# A nanobody against the citrate lyase acyl carrier protein: mutations across CDR1 and CDR3

## Target and starting design

The target is the bacterial citrate lyase acyl carrier protein, a small protein that carries the acyl group while the enzyme complex cleaves citrate. The sequence used here may be one domain of it.

Target sequence: MELKKTAVAGTMESSDIMVTVEPRESGGIVLELTSSVMKQYGRRIERVIRETAAELGVEHALICAVDKGALDCTVRARVSAAIFRAAERENITWEVGK

The binder is a nanobody, a single antibody domain that contacts its target mainly through three loops, CDR1 to CDR3.

Starting nanobody sequence: QVQLVESGGGLVQAGGSLRLACIASGRTSSLLAMAWFRQAPGKEREFVAAINLRDGSTYYGESVKGRFTISRDNAKNTVYLQMNRLKPEDTAVYFCAASKTLWNDMDEPEFYDFWGQGTQVTVSS

Backbone model:
Amino acid sequence: MELKKTAVAGTMESSDIMVTVEPRESGGIVLELTSSVMKQYGRRIERVIRETAAELGVEHALICAVDKGALDCTVRARVSAAIFRAAERENITWEVGK
Amino acid sequence: QVQLVESGGGLVQAGGSLRLACIASGRTSSLLAMAWFRQAPGKEREFVAAINLRDGSTYYGESVKGRFTISRDNAKNTVYLQMNRLKPEDTAVYFCAASKTLWNDMDEPEFYDFWGQGTQVTVSS
């Protein structure tokens, strides 16, 4: 999937994760991760972010994530939403799940 | 797919200085953090220092703050640990570590993906 712009999904509220996706030309997936549950769940959150980006065919991006205790399904949803928004030009944004 | 090799260890008298180097090879463009940990006989692995490879920010364990300095070369594939005013308590095997993710806590060994074999530092009284 070709990324065209920087996009954001999610919030900094409890049980959510705020995900920013910025296109890059090279360097693979660069991930910066802050989490309120880093020691317990940090590796799991990292894995879900990287797997979701790979499944959507993203090869190069800067992903910055600020987690406030999101479940795996929320992490997947926010990463997917941010990637889809970043891949859109002037298209309609999906509102469900935001 | 990243290999880390430490060098510069050895025997030094208390009060002396030593400079360790860690050379990364392989897919080093994916690395975002590098760190030094140490382990003395019979003790758990202890965080020494880390550097954020994106912005150059440095972090230090309390026992070495003010005495040790972590730095990197411009190619970002070599990091150094300058160890000054060494004490017998600094005697340990020093390990280089690297991560593909920037974590908000850089002092936890489980958050590093790649590890060197270690280099011995011995500080005599």
């Amino acid at each position: 999937m070709e990324l065209k712009k920087t996009a954001v999904a999610g919030t900094m509220e409890s049980s959510d994760i705020m995900v920013t996706v910025e296109p890059r030309e090279s360097g693979g997936i660069v991930l910066e991760l802050t989490s309120s549950v880093m020691k317990q769940y940090g590796r799991r959150i990292e894995r879900v972010i990287r797997e979701t980006a790979a499944e959507l065919g993203v090869e190069h991006a800067l992903i910055c994530a600020v987690d406030k205790g999101a479940l795996d399904c929320t992490v997947r949803a926010r990463v997917s939403a941010a990637i889809f928004r970043a891949a859109e030009r002037e298209n309609i944004t999906w509102e469900v799940g935001k | 797919q990243v290999q880390l090799v430490e060098s510069g260890g050895g025997l030094v008298q208390a009060g002396g200085s030593l400079r360790l180097a860690c050379i990364a090879s392989g897919r080093t463009s994916s690395l975002l953090a590098m760190a030094w940990f140490r382990q003395a006989p019979g003790k758990e692995r202890e965080f020494v220092a880390a550097i954020n490879l994106r912005d150059g920010s440095t972090y230090y364990g309390e026992s070495v703050k003010g005495r040790f300095t972590i730095s990197r070369d411009n190619a970002k594939n070599t990091v150094y640990l300058q160890m000054n005013r060494l004490k017998p308590e600094d005697t340990a095997v020093y390990f280089c570590a690297a991560s593909k993710t920037l974590w908000n806590d850089m002092d936890e060994p489980e958050f590093y993906d790649f590890w060197g074999q270690g280099t011995q530092v011995t500080v005599s009284s």

Residues are numbered sequentially along each chain as shown, not by an antibody scheme. No structure or outcome here is measured: the structures are predicted, and each verdict on binding is computed from how a structure prediction model rates the interface.

## The site and the starting interface

The site combines two surfaces of the target. One is a strand running from Ile29 to Ser35, with greasy side chains and exposed backbone. The other is a helical face bearing Met38, Lys39, Gly42, Arg43, Glu46 and Arg50, which mixes one greasy residue with several charged ones.

In the starting design, CDR3 does most of the work. Binder residues Leu102 and Asn104 form backbone hydrogen bonds with the target strand, while Trp103 packs between strand and helix. Phe111 and Asp113 meet the helix around Arg43, and Glu108 forms a salt bridge with Lys39. Outside CDR3, Leu32 in CDR1 packs on Val30, and Arg54 in CDR2 forms a salt bridge with Glu32 and packs on Leu62.

## D113Q

The first candidate carries D113Q, near the end of CDR3. Asp113 forms a salt bridge with target Arg43, although its negative charge also lies close to Glu46. Glutamine is longer and polar but uncharged.

The result is a large predicted loss, so Asp113 stays. The model places Gln113 without confidence, and its contacts cannot be read. A likely reason is the missing negative charge, without which no salt bridge to Arg43 is possible.

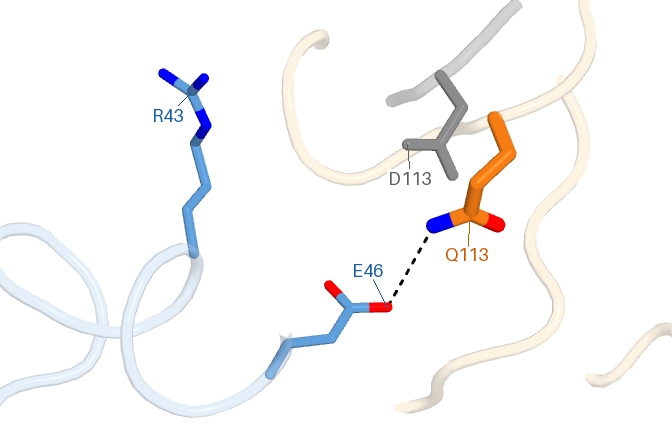
Close-up of D113Q with the old side chain in gray, the new one in orange and target residues Arg43 and Glu46 in blue. Only one of the repeated predictions is pictured each time, with dashes for its possible hydrogen bonds; the discussion ignores those that don't recur across predictions.

## D113S

The same position now receives D113S. Again the residue replaced is the aspartate paired with Arg43, and this time the newcomer is small as well as uncharged.

The mutation brings a predicted loss, plain but not as heavy as glutamine's, and it is not kept. Ser113 also lacks a confident position. Both replacements remove the charge, which fits the idea that Arg43 favors an acidic partner here.

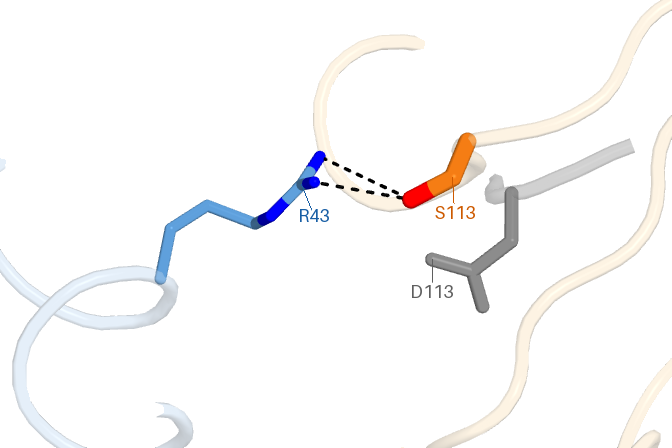
Close-up of D113S, with target residue Arg43 drawn.

## K100G

Lys100 sits at the start of the CDR3 stretch that meets the target. Its recorded contact is a hydrogen bond from its backbone to target Arg50; the long, positively charged side chain has no listed partner. K100G removes that side chain altogether.

Here the model reports a predicted gain, and K100G becomes part of the best design so far. Gly100 keeps the backbone bond to Arg50 and adds a backbone-to-backbone hydrogen bond with Leu31 on the target strand. Elsewhere, binder Glu108 no longer packs on Lys39. The small residue probably lets the loop lie closer to the strand, at little cost because the lysine side chain was not engaged.

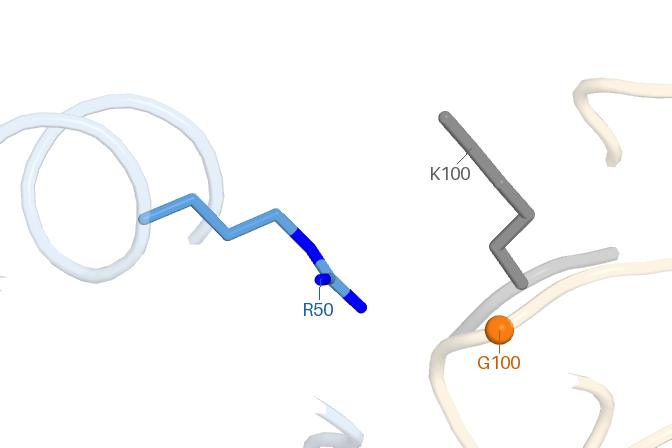
Close-up of K100G, with target residue Arg50 drawn.

## F111S

Phe111, late in CDR3, lays its aromatic ring against Met38 and Arg43 on the target helix. F111S replaces the ring with a small polar side chain.

This candidate shows a predicted loss and is set aside. Ser111 makes only slight contact with Arg43, and the packing on Met38 is gone. Serine is probably too small to cover the surface that the ring covers.

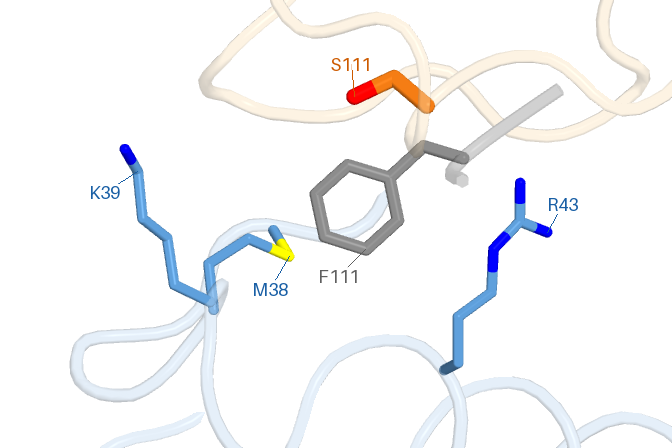
Close-up of F111S, with target residues Met38, Lys39 and Arg43 drawn.

## E110D

Glu110 touches the target through its backbone, which hydrogen-bonds to Arg43. E110D keeps the negative charge and shortens the side chain.

Virtually no predicted change follows, and the best design so far keeps its glutamate. Asp110 makes the same backbone bond to Arg43. That is unsurprising if the side chain contributes little, since the charge is the same and the listed contact belongs to the backbone.

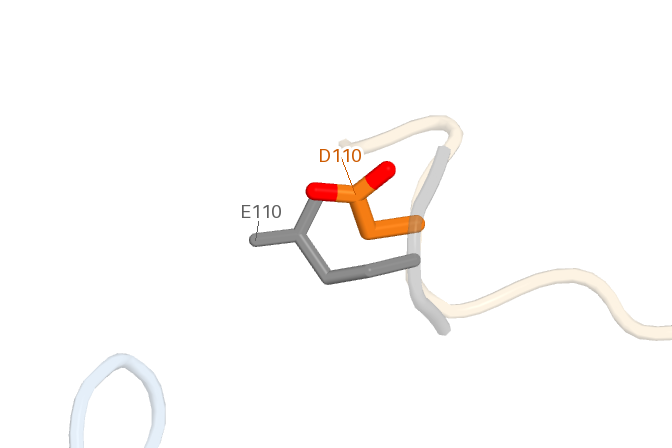
Close-up of E110D; no target residue is close enough to be drawn.

## W103Q

Trp103 has the broadest contact in CDR3. Its large aromatic side chain packs on Leu33 of the strand and on Met38, Gly42, Arg43 and Glu46 of the helix. W103Q puts a smaller, polar, non-aromatic side chain in its place.

A large predicted loss results, and the tryptophan remains. Gln103 has no reliably predicted position, so no new contacts can be described. The likely reason is that glutamine offers neither the size nor the greasy surface to fill the space between strand and helix.

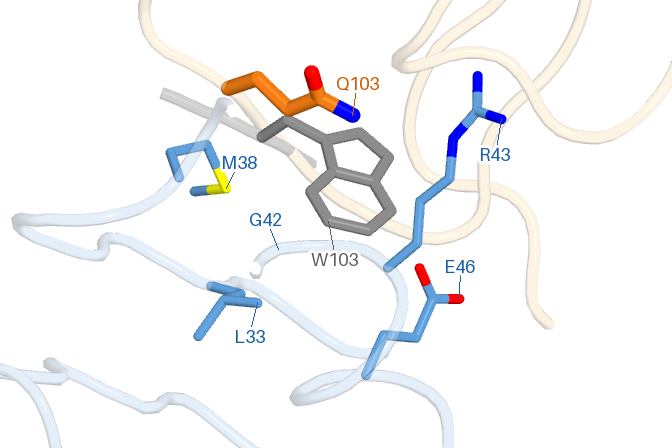
Close-up of W103Q, with target residues Leu33, Met38, Gly42, Arg43 and Glu46 drawn.

## L32A

The next mutation is in CDR1, where Leu32 packs on Val30 and Leu31 of the target strand. L32A keeps the side chain nonpolar but cuts it down to a single methyl group.

For this candidate the model gives a large predicted gain, and L32A joins K100G in the best design so far. Ala32 itself only grazes Val30 and Leu31. The new contacts arise elsewhere: binder Ser29 packs on target Gly27, and Glu108 packs on Lys39 again. The smaller side chain may give CDR1 room to settle against the target, an advantage that would have to outweigh the lost leucine packing.

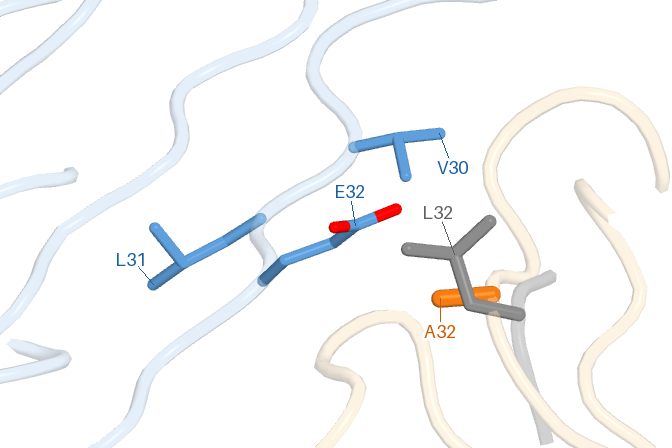
Close-up of L32A, with target residues Val30, Leu31 and Glu32 drawn.

## L31I

Next to the new alanine, binder Leu31 has only a marginal contact with target Val30. L31I exchanges it for a greasy side chain of the same size but a different shape.

The change costs binding in the model, a predicted loss, and Leu31 is retained. Ile31 has no lasting contact with the target. With so little contact at stake even before the mutation, the contacts do not explain the result.

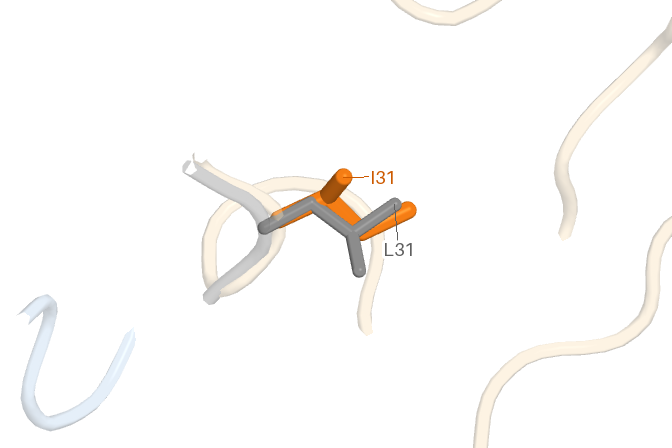
Close-up of L31I; no target residue is close enough to be drawn.

## Y112N

Tyr112 lies between Phe111 and Asp113 but has only a slight contact with Arg43. Y112N replaces its large aromatic side chain with a small polar one.

Despite that modest contact, the predicted loss is large, and the tyrosine stays. Asn112 cannot be placed with confidence. Direct contact seems too small to account for the result; perhaps the bulky ring helps hold CDR3 in shape, though the contacts cannot confirm this.

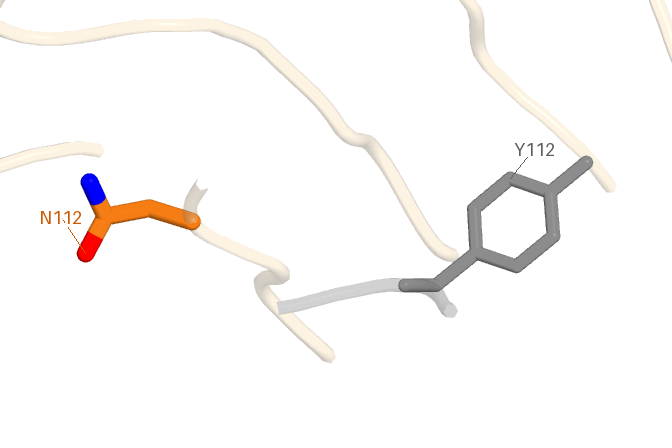
Close-up of Y112N, with the variant laid onto the earlier design's pose; no target residue is close enough to be drawn.

## T101E

Thr101 packs on target Leu31 and hydrogen-bonds to Glu46 and Arg50. T101E introduces a longer side chain with a negative charge, between one target residue of the same charge and one of the opposite charge.

The model returns a large predicted loss, leaving threonine in place. Glu101 has no trustworthy position. Repulsion from Glu46 is a plausible cause, and any attraction to Arg50 evidently does not make up for it.

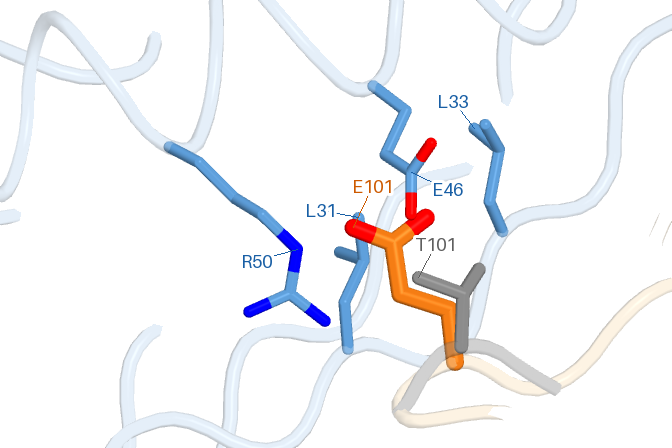
Close-up of T101E, with the variant laid onto the earlier design's pose and target residues Leu31, Leu33, Glu46 and Arg50 drawn.

## L31Y

CDR1 position 31 changes again, this time with L31Y. The leucine that grazes Val30 gives way to a much larger aromatic side chain carrying a hydroxyl group.

A large predicted loss follows, and the mutation is not carried forward. Tyr31 finds no stable contact of its own, and others disappear: the backbone hydrogen bonds from binder Ser29 to Arg24 and from Ser30 to Gly27, and the packing of Glu108 on Lys39. The added bulk probably pushes CDR1 away from the target loop.

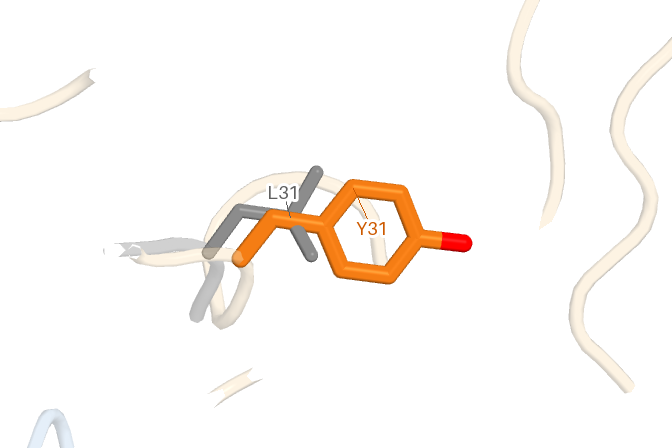
Close-up of L31Y; no target residue is close enough to be drawn.

## F111Y

At position 111, F111Y keeps the aromatic ring that packs on Met38 and Arg43 and adds a polar hydroxyl group.

The candidate ends in a predicted loss, so phenylalanine remains. Tyr111 still packs on Met38 but no longer on Arg43, and Glu108 loses its packing on Lys39. The extra polar group may fit poorly against this part of the helix, which would mean that an aromatic ring alone is not sufficient.

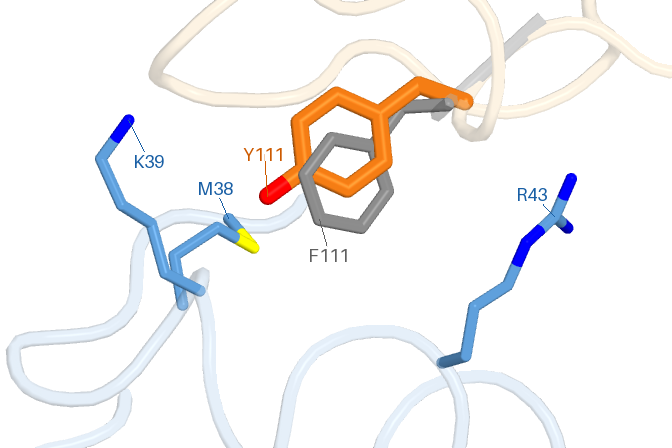
Close-up of F111Y, with target residues Met38, Lys39 and Arg43 drawn.

## L102F

Leu102 runs alongside the target strand. Its backbone hydrogen-bonds with the backbone of Leu31 and Leu33, and its side chain packs on Glu32. L102F substitutes a larger, aromatic side chain.

The prediction is essentially level with the best design so far, which keeps Leu102. Phe102 retains the backbone bonds and the packing on Glu32, while Glu108 again loses its packing on Lys39. The preserved strand contacts probably explain why so little changes.

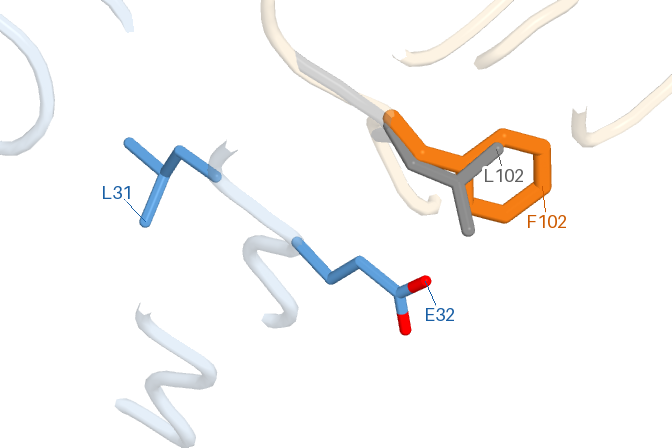
Close-up of L102F, with target residues Leu31 and Glu32 drawn.

## N104Y

Asn104 combines several contacts: a backbone-to-backbone hydrogen bond with Leu33, packing on Thr34 and Met38, and a side-chain hydrogen bond to the backbone of Ser35. N104Y brings in a bulky aromatic side chain.

The outcome is a large predicted loss, and asparagine stays. Tyr104 keeps the backbone bond with Leu33 and the packing on Thr34, but not the contact with Met38 or the bond to Ser35. Tyrosine is probably too large to reproduce the compact polar contact that asparagine makes.

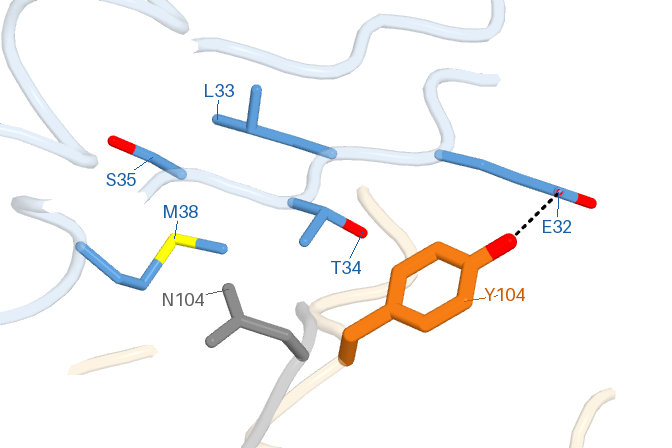
Close-up of N104Y, with target residues Glu32, Leu33, Thr34, Ser35 and Met38 drawn.

## L102V

Position 102 is revisited with L102V. The leucine, bonded through its backbone to Leu31 and Leu33 and packed on Glu32, becomes a slightly smaller greasy residue.

The model scores this as a predicted gain, and L102V enters the best design so far. Val102 has the same listed contacts as leucine, so they do not explain the improvement. A slightly better fit of the smaller side chain is possible, but unproven.

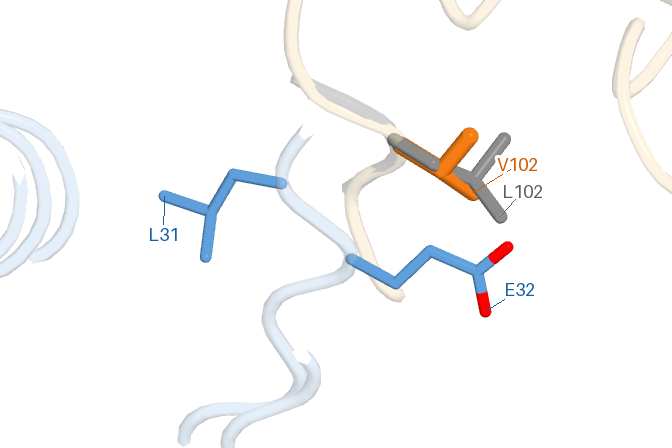
Close-up of L102V, with target residues Leu31 and Glu32 drawn.

## T101I

The last candidate carries T101I. Thr101 still packs on Leu31 and hydrogen-bonds to Glu46 and Arg50; isoleucine is larger and has no polar group in its side chain.

This too is a large predicted loss, and Thr101 remains. Ile101 packs on Leu31, Leu33 and Glu46, but its hydrogen bonds to Glu46 and Arg50 are gone, as is the backbone bond between Gly100 and Leu31. More greasy packing apparently does not repay the lost polar contacts.

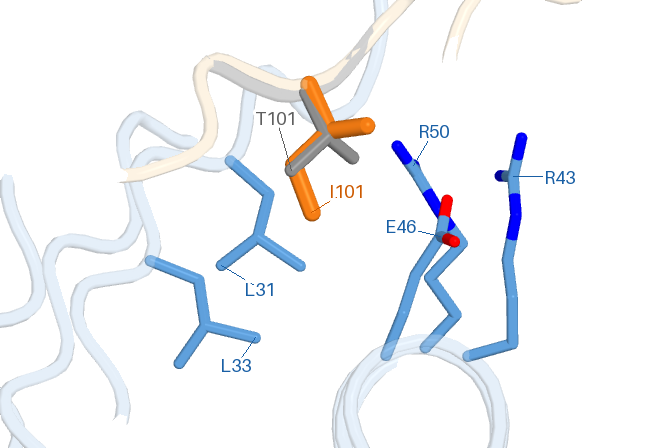
Close-up of T101I, with target residues Leu31, Leu33, Arg43, Glu46 and Arg50 drawn.

## The final design

The overall best design combines K100G, L32A and L102V. Relative to the starting nanobody it shows a large predicted gain, and its modelled interface is confident. Whether it binds in reality is unknown.

Final nanobody sequence: QVQLVESGGGLVQAGGSLRLACIASGRTSSLAAMAWFRQAPGKEREFVAAINLRDGSTYYGESVKGRFTISRDNAKNTVYLQMNRLKPEDTAVYFCAASGTVWNDMDEPEFYDFWGQGTQVTVSS

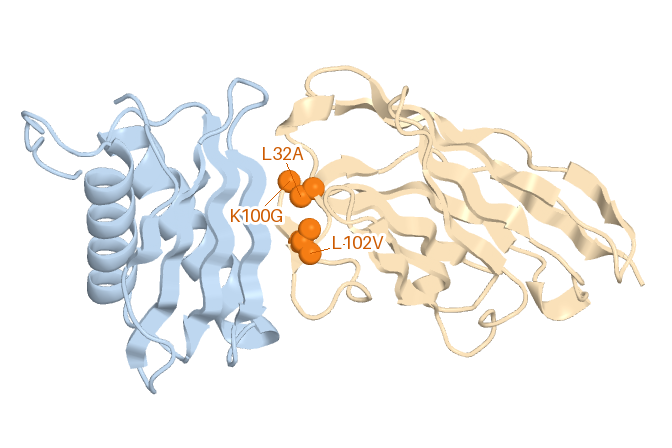
The whole final complex, with the target in pale blue, the binder in pale orange and the side chains that differ from the start as orange spheres.

## What this target wants from a binder

The predictions favor a CDR3 that runs along the target strand and reaches the neighboring helix. At position 100, glycine is favored over lysine, with an added backbone bond to the strand. At 102, a greasy side chain suits the site: valine is preferred, while leucine and phenylalanine score alike. At 101, a small polar threonine is favored; both a negative charge and a purely greasy replacement are predicted to be costly.

Between strand and helix, the predictions favor a large aromatic residue at 103 and a compact polar one at 104, though each rests on a single substitution. Toward Arg43, position 111 favors phenylalanine over both a small polar residue and tyrosine. Position 113 favors an acidic residue, since both uncharged replacements lose. Tyr112 also appears worth keeping, for reasons its contacts do not reveal, whereas position 110 tolerates either acidic residue.

In CDR1, the predictions favor a small residue at 32 and leucine at 31, where both a reshaped and a bulkier side chain lose. Arg54 and Glu108 form salt bridges with Glu32 and Lys39 in the final model, but neither was mutated, so their importance remains untested. The main things to avoid are bulk in CDR1, loss of the acidic partner for Arg43, and replacements that give up the polar contacts of Thr101 or Asn104.